Tuning an antibody against L-rhamnose mutarotase

The target is L-rhamnose mutarotase from Victivallis, an enzyme that interconverts the alpha and beta forms of the sugar rhamnose. The antibody's site centers on a helix rich in charged and polar side chains, together with neighboring helices and loops.

Target sequence: MRNAFLLKLRPGCAEEYRRRHAAIWPDMLRALRNAGVADYTIWLDSRSGTLFAQRIVAAPERLDALRRDPVFQRWQESMAELLEPDPDGCGPSTVPLEELFHLD

Starting antibody Fv: VH: QVQLVQSGGGLVQPGGSLRVSCAASGFKYRVLRMDWVRQAPGKGFEWVGRSFAFLGEVTTEYAASVRGRFTISRHTSEDLLYLELNTVKTEDTAVYFCARFIFKIPPGSSGHSYIEIWGQGTMVTVSS VL: DIQMTQSPSSVSASVGDRVIITCRASQGVRNFLAWYQQKPGRAPRLLIYDASNLQSGVPSRFSGRGSGTEFTLTINSLQPEDFATYYCQQDYSAPLTFGGGTKVEIK

The predicted pose of the binder on its target:
């Protein structure tokens, strides 16, 4: 199934965000593949700092296993400094998106 | 001045309950993952559990030795981490540390993700 | 669970000696291994992260190497402040696990 969400970059962090993903850890790529994540794309609206992430997820329960993987946790912790925090304090601010239309 | 400051602890009878607290301060961003580890007197370290906050959820994990007896909770508005020790045994006697472990560091990067911090430790004594 | 086996459990050494501490993982942990120094009554101090990277402020006489299942911490030319207990730790797979420790004592 397709899954998508928004994130928000802190001001001035776009280049560093891109650089870190260009050098994404091989172990992080393996963790994503093992979780059944495919076709993962992150887009940036550079004017607003909004990140749009879209991916194909094989099964939602495998994302729970990914969330508990220390490699995933270390990656997310390393990236958190570049992202606007959730005002309620539970990590980076995220907005889940509803799919309204899709054409194969 | 990034720091983890612990409070609570002390003497508790077997079967009793106790809470240890850990307050994070001085971080540029909210800390996603925090761990509890313990060290019995004269012994090595044992991981107790973990709190990981991501995508609006808090996930907790526990070592088998404490699962079902200890609870980790997080008060995110104050950057507070709690460890609740319930149904304690004499084997739970230890110094309890909260910790934020360091991440893999990209070359040339700077930021708070490269700072590993341990709390000062809190003694919990389980004795009749 | 990944067991971390550390050896020796203790070593008696003199100032200026070279000390080598070994850590073995029961399963591969890639380079997700850290080394710590602990003195009595204190929290541990990080020495080495990612198996071989020296933490800021740690003297260059400390070095780490290894990957997968076998790792070493080397103290070249032991100093008086290096008498302590040393631990390895993996964070590749939950639960997070530590070696049993190596106490470095004055000969």
């Amino acid at each position: 199934m397709r899954n998508a969400f928004l994130l928000k970059l802190r001001p001035g962090c776009a280049e560093e965000y891109r650089r870190r993903h260009a050098a994404i850890w091989p172990d992080m790529l393996r963790a994503l593949r093992n979780a059944g994540v495919a076709d993962y794309t992150i887009w940036l609206d550079s004017r607003s700092g909004t990140l749009f992430a879209q991916r194909i997820v094989a099964a939602p329960e495998r994302l729970d296993a990914l969330r508990r993987d220390p490699v995933f946790q270390r990656w997310q912790e390393s990236m958190a400094e570049l992202l606007e925090p959730d005002p309620d304090g539970c990590g980076p601010s995220t907005v889940p998106l509803e799919e309204l239309f899709h054409l194969d | 001045q990034v720091q983890l400051v612990q409070s609570g602890g002390g003497l508790v009878q077997p079967g009793g309950s106790l809470r240890v607290s850990c307050a994070a301060s001085g971080f540029k961003y909210r800390v996603l993952r925090m761990d509890w580890v313990r060290q019995a007197p004269g012994k090595g370290f044992e991981w107790v559990g973990r709190s990981f906050a991501f995508l609006g959820e808090v996930t907790t994990e526990y070592a088998a030795s404490v699962r079902g007896r200890f609870t980790i909770s997080r008060h995110t508005s104050e950057d507070l981490l709690y460890l609740e020790l319930n149904t304690v045994k004499t084997e739970d006697t230890a110094v309890y540390f909260c910790a934020r472990f360091i991440f893999k560091i990209p070359p040339g990067s700077s930021g708070h993700s490269y700072i590993e911090i341990w709390g000062q430790g809190t003694m919990v004594t389980v004795s009749s | 669970d990944i067991q971390m086996t550390q050896s020796p459990s203790s070593v008696s050494a003199s100032v200026g000696d070279r000390v080598i501490i070994t850590c073995r993982a029961s399963q591969g942990v890639r380079n997700f291994l850290a080394w710590y120094q602990q003195k009595p009554g204190r929290a541990p101090r990080l020495l080495i992260y990612d198996a071989s990277n020296l933490q800021s402020g740690v003297p260059s006489r400390f070095s780490g190497r290894g990957s997968g299942t076998e790792f070493t911490l080397t103290i070249n030319s032991l100093q008086p402040e290096d008498f302590a207990t040393y631990y390895c730790q993996q964070d590749y797979s939950a639960p997070l696990t530590f070696g049993g420790g190596t106490k470095v004592e004055i000969k």

All structures and binding changes here are computed predictions, not laboratory observations. Antibody residues are labeled HC (heavy chain) or LC (light chain), and unlabeled residues belong to the target. Numbering runs sequentially along each chain. Each variant is built on the best design so far, called the baseline.

The first variant combines HC Y29F, HC R30N and HC F101D. In CDR-H1, HC Tyr29 rests against Ala80 and Glu81 and HC Arg30 grazes the Asp86 loop, while HC Phe101 has no steady target contact. The variant is predicted to be a far worse binder than the baseline. It cannot be placed reliably on the target, so contacts do not reveal the cause.

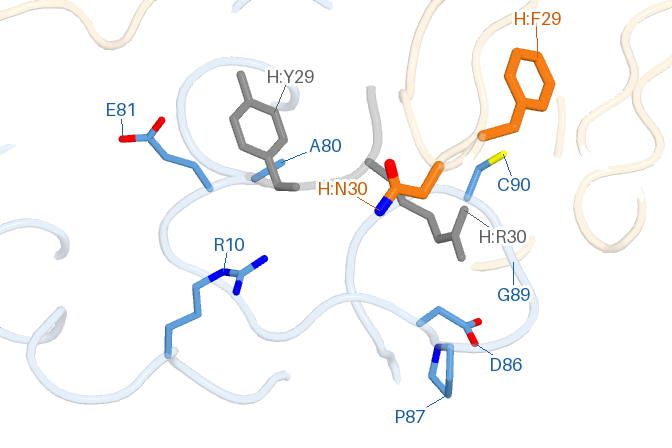
HC R30N and HC Y29F near Ala80, Glu81 and Asp86, with old side chains gray, new ones orange and target residues blue. Only one of the repeated predictions is pictured each time, with dashes for its possible hydrogen bonds; the discussion ignores those that don't recur across predictions.

HC R33T replaces a CDR-H1 arginine that hydrogen-bonds to Gln73 and, through its backbone, to Glu77. Introduced into the baseline, it produces a predicted gain in binding and is kept. Threonine retains the backbone bond and adds its own to Glu77, suggesting that a short hydroxyl side chain suits this spot on the central helix. Elsewhere, HC Ser109 gains a bond to Arg19 and HC Thr76 loses one to Asp88.

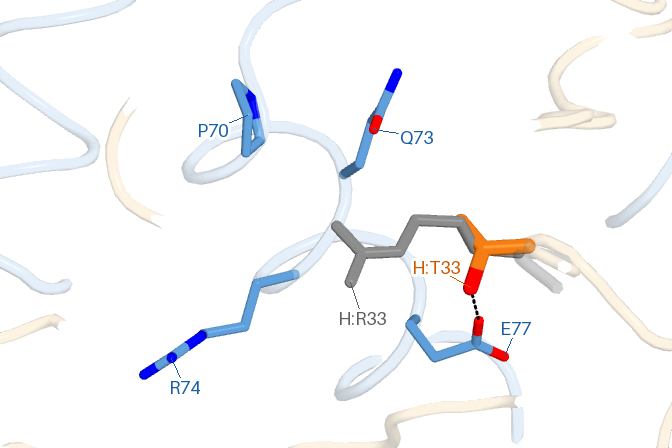
HC R33T beside Gln73, Arg74 and Glu77.

Next comes HC S110D, at a CDR-H3 serine that only brushes Arg19. As modeled, it appears to leave binding unaffected, and serine stays. Aspartate does form a salt bridge with Arg19, but the attraction may only repay the cost of pulling both charges from water.

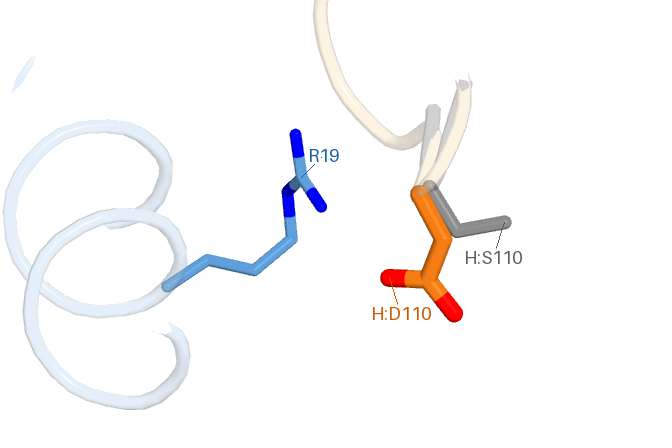
HC S110D next to Arg19.

HC F52L, HC I105R and HC P106L arrive together. HC Phe52, in CDR-H2, lies against Arg67, Phe72, Gln73 and Gln76. In CDR-H3, HC Ile105 touches Arg20 and Ser78, and the HC Pro106 backbone bonds to Arg19. Following these substitutions, predicted binding is sharply reduced, and no dependable complex emerges. Losing the ring may hurt, as may placing arginine near Arg20.

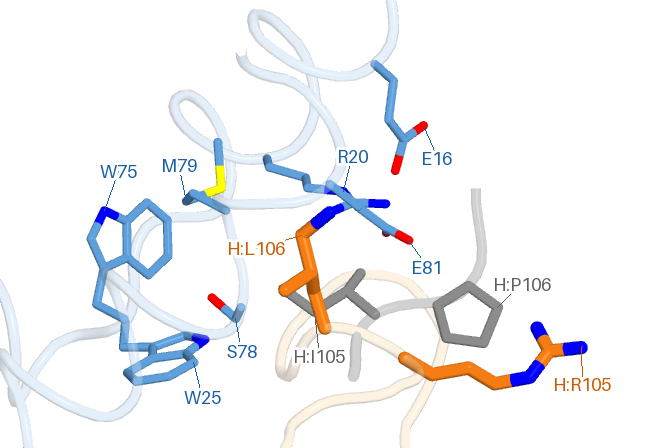
HC I105R and HC P106L near Glu16, Arg20 and Ser78.

Another variant joins HC S113L, LC F32Y and LC Y92R. HC Ser113 makes no lasting contact, LC Phe32 sits against Asp27, Val71 and Arg74, and LC Tyr92 touches Val71. Computed binding improves over the baseline, and all three are carried forward. LC Tyr32 keeps the ring's contacts and adds a hydrogen bond to Asp27, while LC Arg92 forms a salt bridge with Asp69. HC Leu113 stays off the target, so pairing with these acids is the likely benefit, though no substitution is isolated.

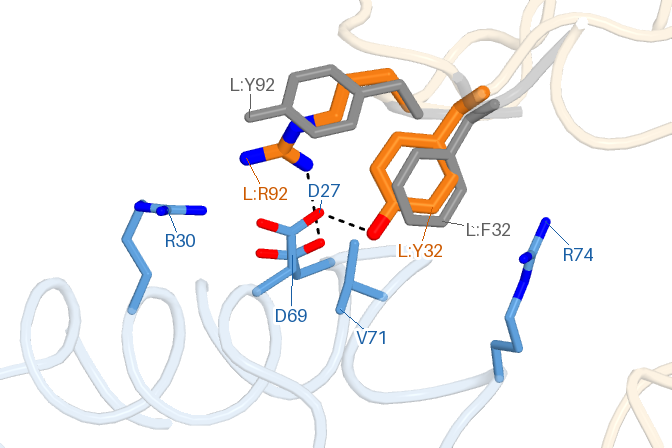
LC F32Y and LC Y92R with Asp27, Asp69, Val71 and Arg74.

HC L32Y, HC V58M and LC D91W follow. HC Leu32 nestles against Gln76, Glu77 and Ala80, HC Val58 skims Arg67 and Cys90, and LC Asp91 pairs with Arg74. This variant is predicted to bind far worse than the baseline. Its placement is uncertain, but all three side chains grow, making crowding plausible.

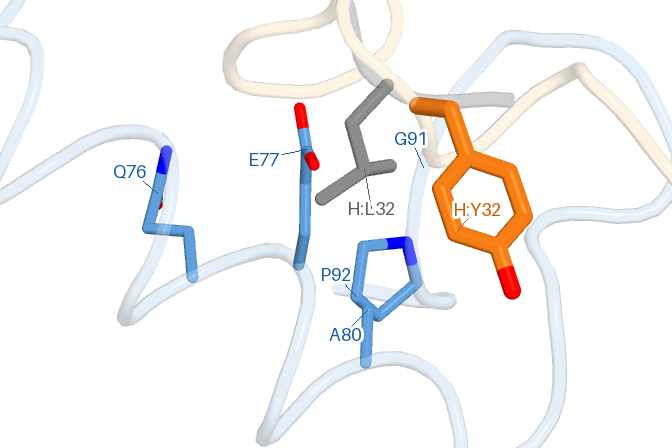
HC L32Y beside Gln76, Glu77 and Ala80.

The next set is HC F54Y, HC G56E and LC Y32L. HC Phe54 contacts Phe72, Gln76 and Pro92, HC Gly56 lies near Cys90 and Thr94, and LC Tyr32 bonds to Asp27. Together they produce a large loss in predicted binding. HC Tyr54 trades Pro92 for packing against Arg67, HC Glu56 lands beside Asp86, and LC Leu32 scarcely reaches the target. The bridge to Asp69 also disappears. Repulsion between acids and lost light-chain contacts probably both contribute.

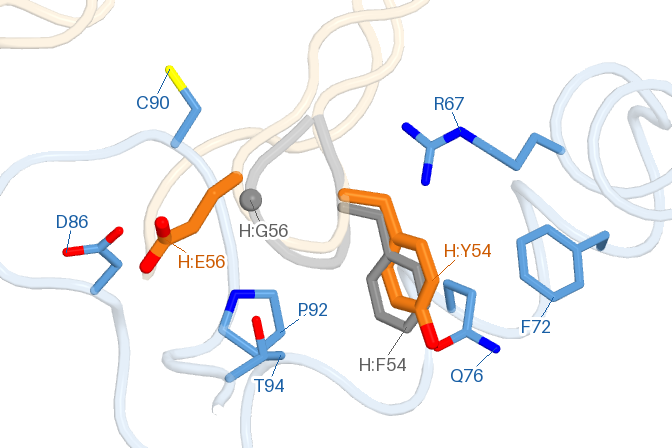
HC F54Y and HC G56E near Arg67, Phe72, Gln76 and Asp86.

Modeled next are HC L55V, LC R92F and LC A94K. HC Leu55 touches Phe5 and Thr94, LC Arg92 pairs with Asp69, and LC Ala94 grazes Pro70. The combination is predicted to impair binding. HC Val55 gains a backbone bond to Cys90, and LC Lys94 bonds to Arg68 and Gln73. These additions seemingly cannot offset losing the Asp69 bridge and the contact with Phe5 and Thr94.

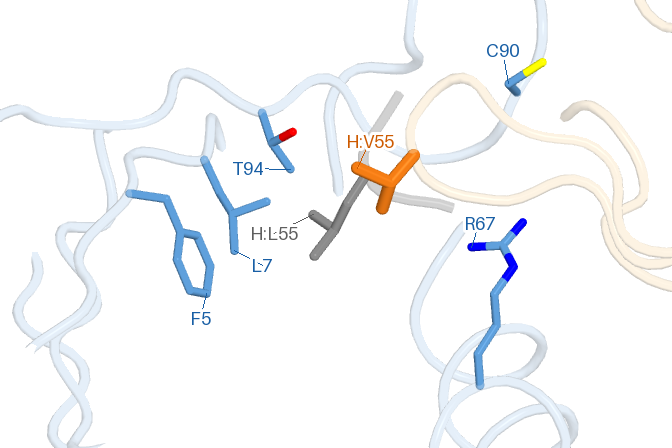
HC L55V near Phe5, Cys90 and Thr94.

HC R30K, HC F103I and LC Y32H alter three loops. HC Arg30 now bonds to the Asp86 backbone, HC Phe103 leans on Trp25 and Arg74, and LC Tyr32 covers Asp27, Val71 and Arg74. After these changes, predicted binding falls steeply. HC Lys30 loses its hold, HC Ile103 moves to Glu77 and Ser78, and LC His32 bonds to Asp27 and Arg74 but packs only against Asp27. Reduced aromatic packing around Arg74 may be part of the cost.

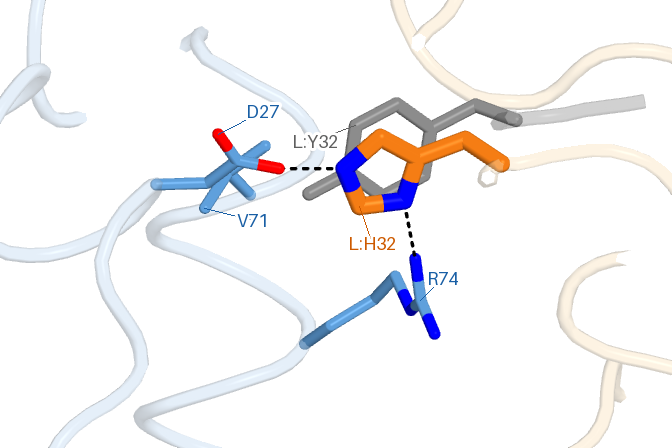
LC Y32H with Asp27, Val71 and Arg74.

Then come HC Y29I, HC F54Y and HC T59F. HC Tyr29 touches Glu81, while the HC Phe54 backbone and HC Thr59 side chain bond to Arg67. Computed binding deteriorates greatly versus the baseline. HC Ile29 loses contact, and both new rings press against Arg67 without those hydrogen bonds, suggesting that packing is a poor replacement there.

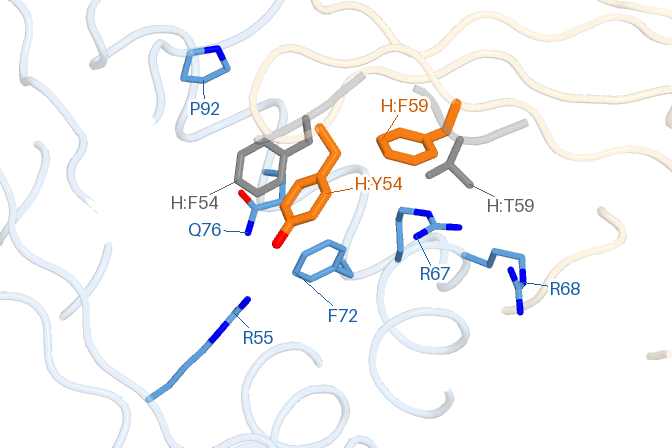
HC F54Y and HC T59F near Arg67, Arg68 and Phe72.

HC R30N is now combined with HC L55M and LC D91N. HC Arg30 bonds to Asp86, HC Leu55 meets Phe5 and Thr94, and LC Asp91 pairs with Arg74. The variant is a better predicted binder and becomes the baseline. HC Asn30 settles against Pro85, Gly89 and Gly91 and bonds to the backbones of Asp86 and Gly91. HC Met55 keeps leucine's contacts and adds a backbone bond to Cys90, while LC Asn91 gives up the salt bridge. A closer fit to this target loop likely helps, though the credit cannot be divided. HC R30N also appeared in the first variant, so the accompanying changes matter.

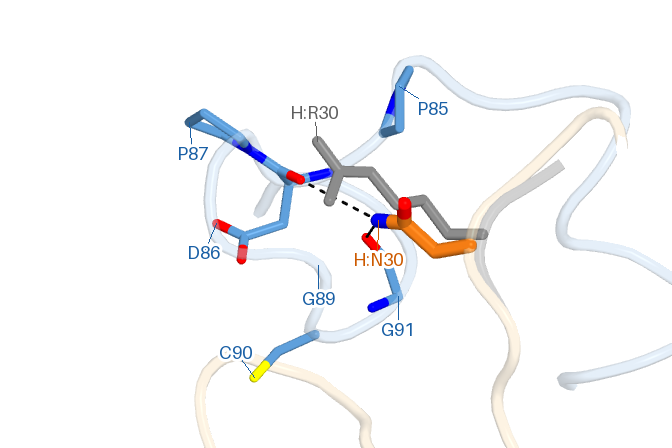
HC R30N beside Pro85, Asp86, Gly89 and Gly91.

HC K104H, HC P107H and LC Y32H each introduce histidine. HC Lys104 pairs with Glu81, HC Pro107 brushes Glu16, Arg19 and Arg20, and LC Tyr32 spans Asp27, Val71 and Arg74. In the baseline, they produce a predicted loss in binding. Neither heavy-chain histidine holds the target, and LC His32 again swaps packing against Arg74 for a hydrogen bond. Mostly neutral, histidine is probably a weak stand-in for lysine opposite Glu81.

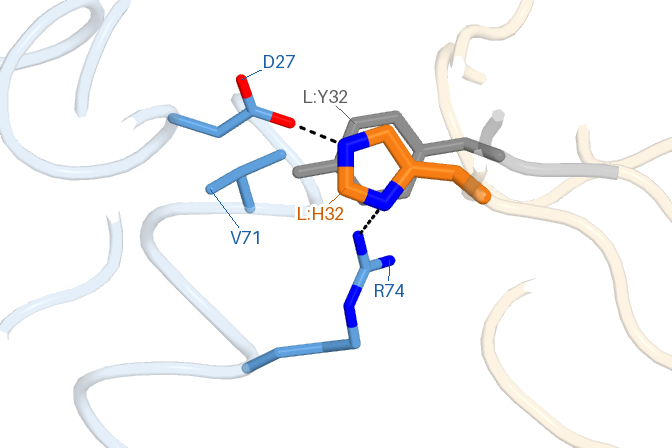
LC Y32H beside Asp27, Val71 and Arg74.

HC F52S changes only the residue lying against Arg67, Phe72, Gln73 and Gln76. As modeled, it appears to impair binding severely, leaving no reliable bound arrangement. Because the substitution stands alone, it is good evidence that this ring anchors the interface.

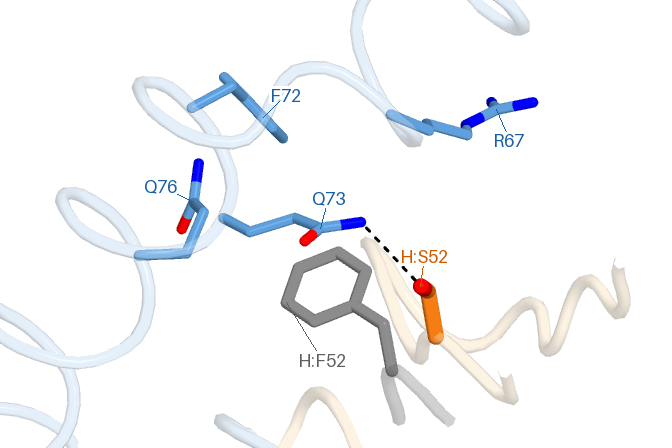
HC F52S among Arg67, Phe72, Gln73 and Gln76.

HC N30R and LC Y32F restore starting residues, alongside HC Y114A. HC Asn30 grips the Asp86 loop, LC Tyr32 bonds to Asp27, and HC Tyr114 grazes Arg74. Following these substitutions, predicted binding is greatly reduced. HC Arg30 bonds only to Gly89, LC Phe32 loses the Asp27 bond and Arg74 contact, and HC Ala114 stays clear of the target. The loss is consistent with asparagine and tyrosine having contributed to the earlier gains.

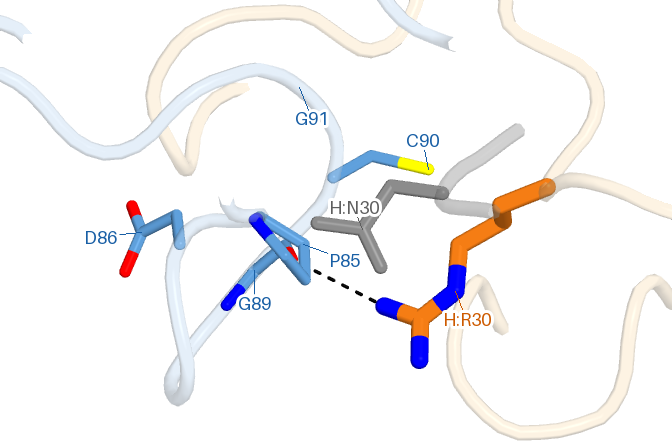
HC N30R near Asp86, Gly89 and Gly91.

LC N91E replaces a CDR-L3 asparagine in light contact with Pro70 and Arg74. Computed binding holds steady, and the baseline is unchanged. Glutamate restores a salt bridge to Arg74, which may add little because LC Asp50 already pairs with that arginine.

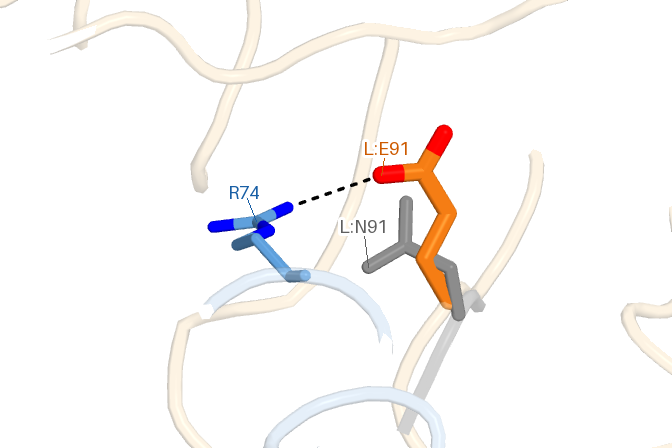
LC N91E next to Arg74.

HC F52V, HC E57V and LC R92G replace the ring on the central helix, a glutamate against Arg67 and the partner of Asp69, respectively. The variant is predicted to be a far worse binder. The antibody shifts, with HC Val52 touching only Gln73, HC Val57 moving to Arg68 and LC Gly92 out of contact. Losing the ring could explain much of this, though the other changes may add to it.

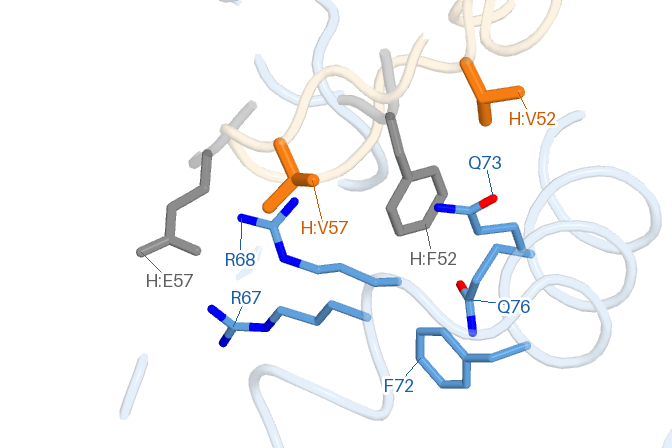
HC F52V and HC E57V near Arg67, Arg68 and Gln73.

HC N30R, LC Y32F and LC R92Y revert residues that engage the Asp86 loop, Asp27 and Asp69. They produce a large predicted loss in binding. HC Arg30 rests on Gly89, LC Phe32 on Trp25, Asp27 and Val71, and LC Tyr92 on Val71. All still touch the target, so the missing hydrogen bonds and salt bridge are the likely cause.

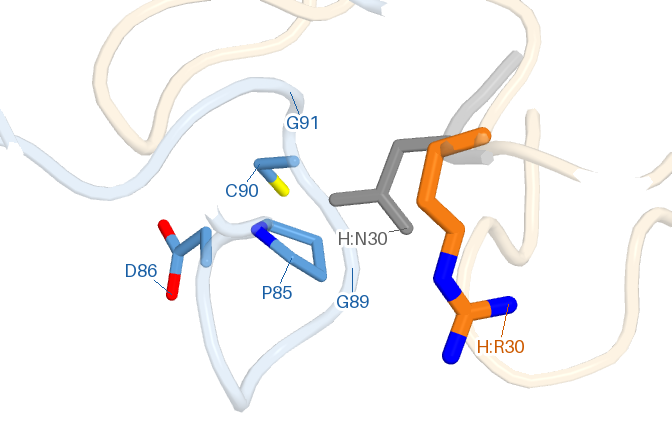
HC N30R beside Pro85, Asp86 and Gly89.

HC P107V changes the proline that skims Glu16, Arg19 and Arg20. In the model it appears to leave binding unaffected, and it is not kept. Valine rests against Glu16, probably too peripheral a contact to matter.

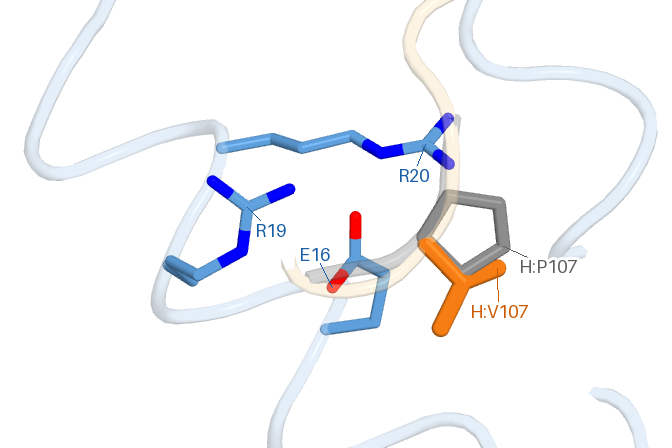
HC P107V near Glu16, Arg19 and Arg20.

The best design carries HC R30N, HC R33T, HC L55M, HC S113L, LC F32Y, LC D91N and LC Y92R. It is predicted to bind far better than the starting antibody, with a confidently modeled interface.

Final sequence: VH: QVQLVQSGGGLVQPGGSLRVSCAASGFKYNVLTMDWVRQAPGKGFEWVGRSFAFMGEVTTEYAASVRGRFTISRHTSEDLLYLELNTVKTEDTAVYFCARFIFKIPPGSSGHLYIEIWGQGTMVTVSS VL: DIQMTQSPSSVSASVGDRVIITCRASQGVRNYLAWYQQKPGRAPRLLIYDASNLQSGVPSRFSGRGSGTEFTLTINSLQPEDFATYYCQQNRSAPLTFGGGTKVEIK

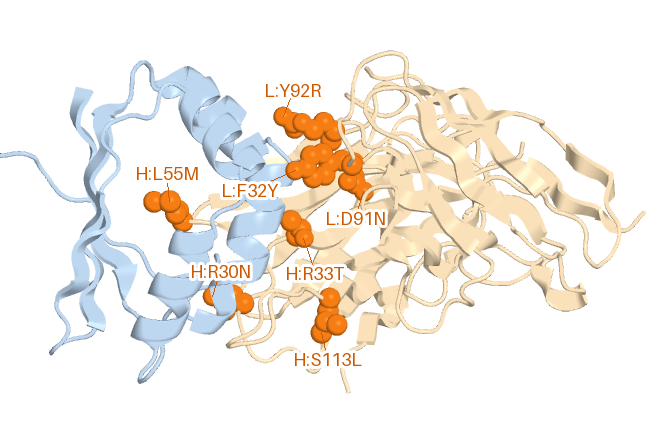
The final complex, with the target pale blue, the antibody pale orange and side chains that differ from the start as orange spheres.

The predictions favor aromatic packing on the central helix, surrounded by well-matched polar contacts. The clearest evidence, from single substitutions, supports HC Phe52 against Phe72 and its neighbors, and the small hydroxyl of HC Thr33 at Glu77. Combined substitutions point to a short amide, HC Asn30, and a long hydrophobic side chain, HC Met55, along the loop from Pro85 to Thr94. They also favor LC Tyr32, offering both a ring and a hydroxyl to Asp27, and positive LC Arg92 opposite Asp69. More tentatively, they support keeping HC Tyr29, HC Leu32, HC Phe54 and HC Phe103 for packing, HC Thr59 for Arg67 and HC Lys104 for Glu81.

The predictions disfavor shrinking HC Phe52 and, less certainly, placing an acid beside Asp86 or trading hydrogen bonds for bulk. An extra salt bridge to Arg19 or Arg74 brings no predicted gain, so a new contact does not by itself make a better design.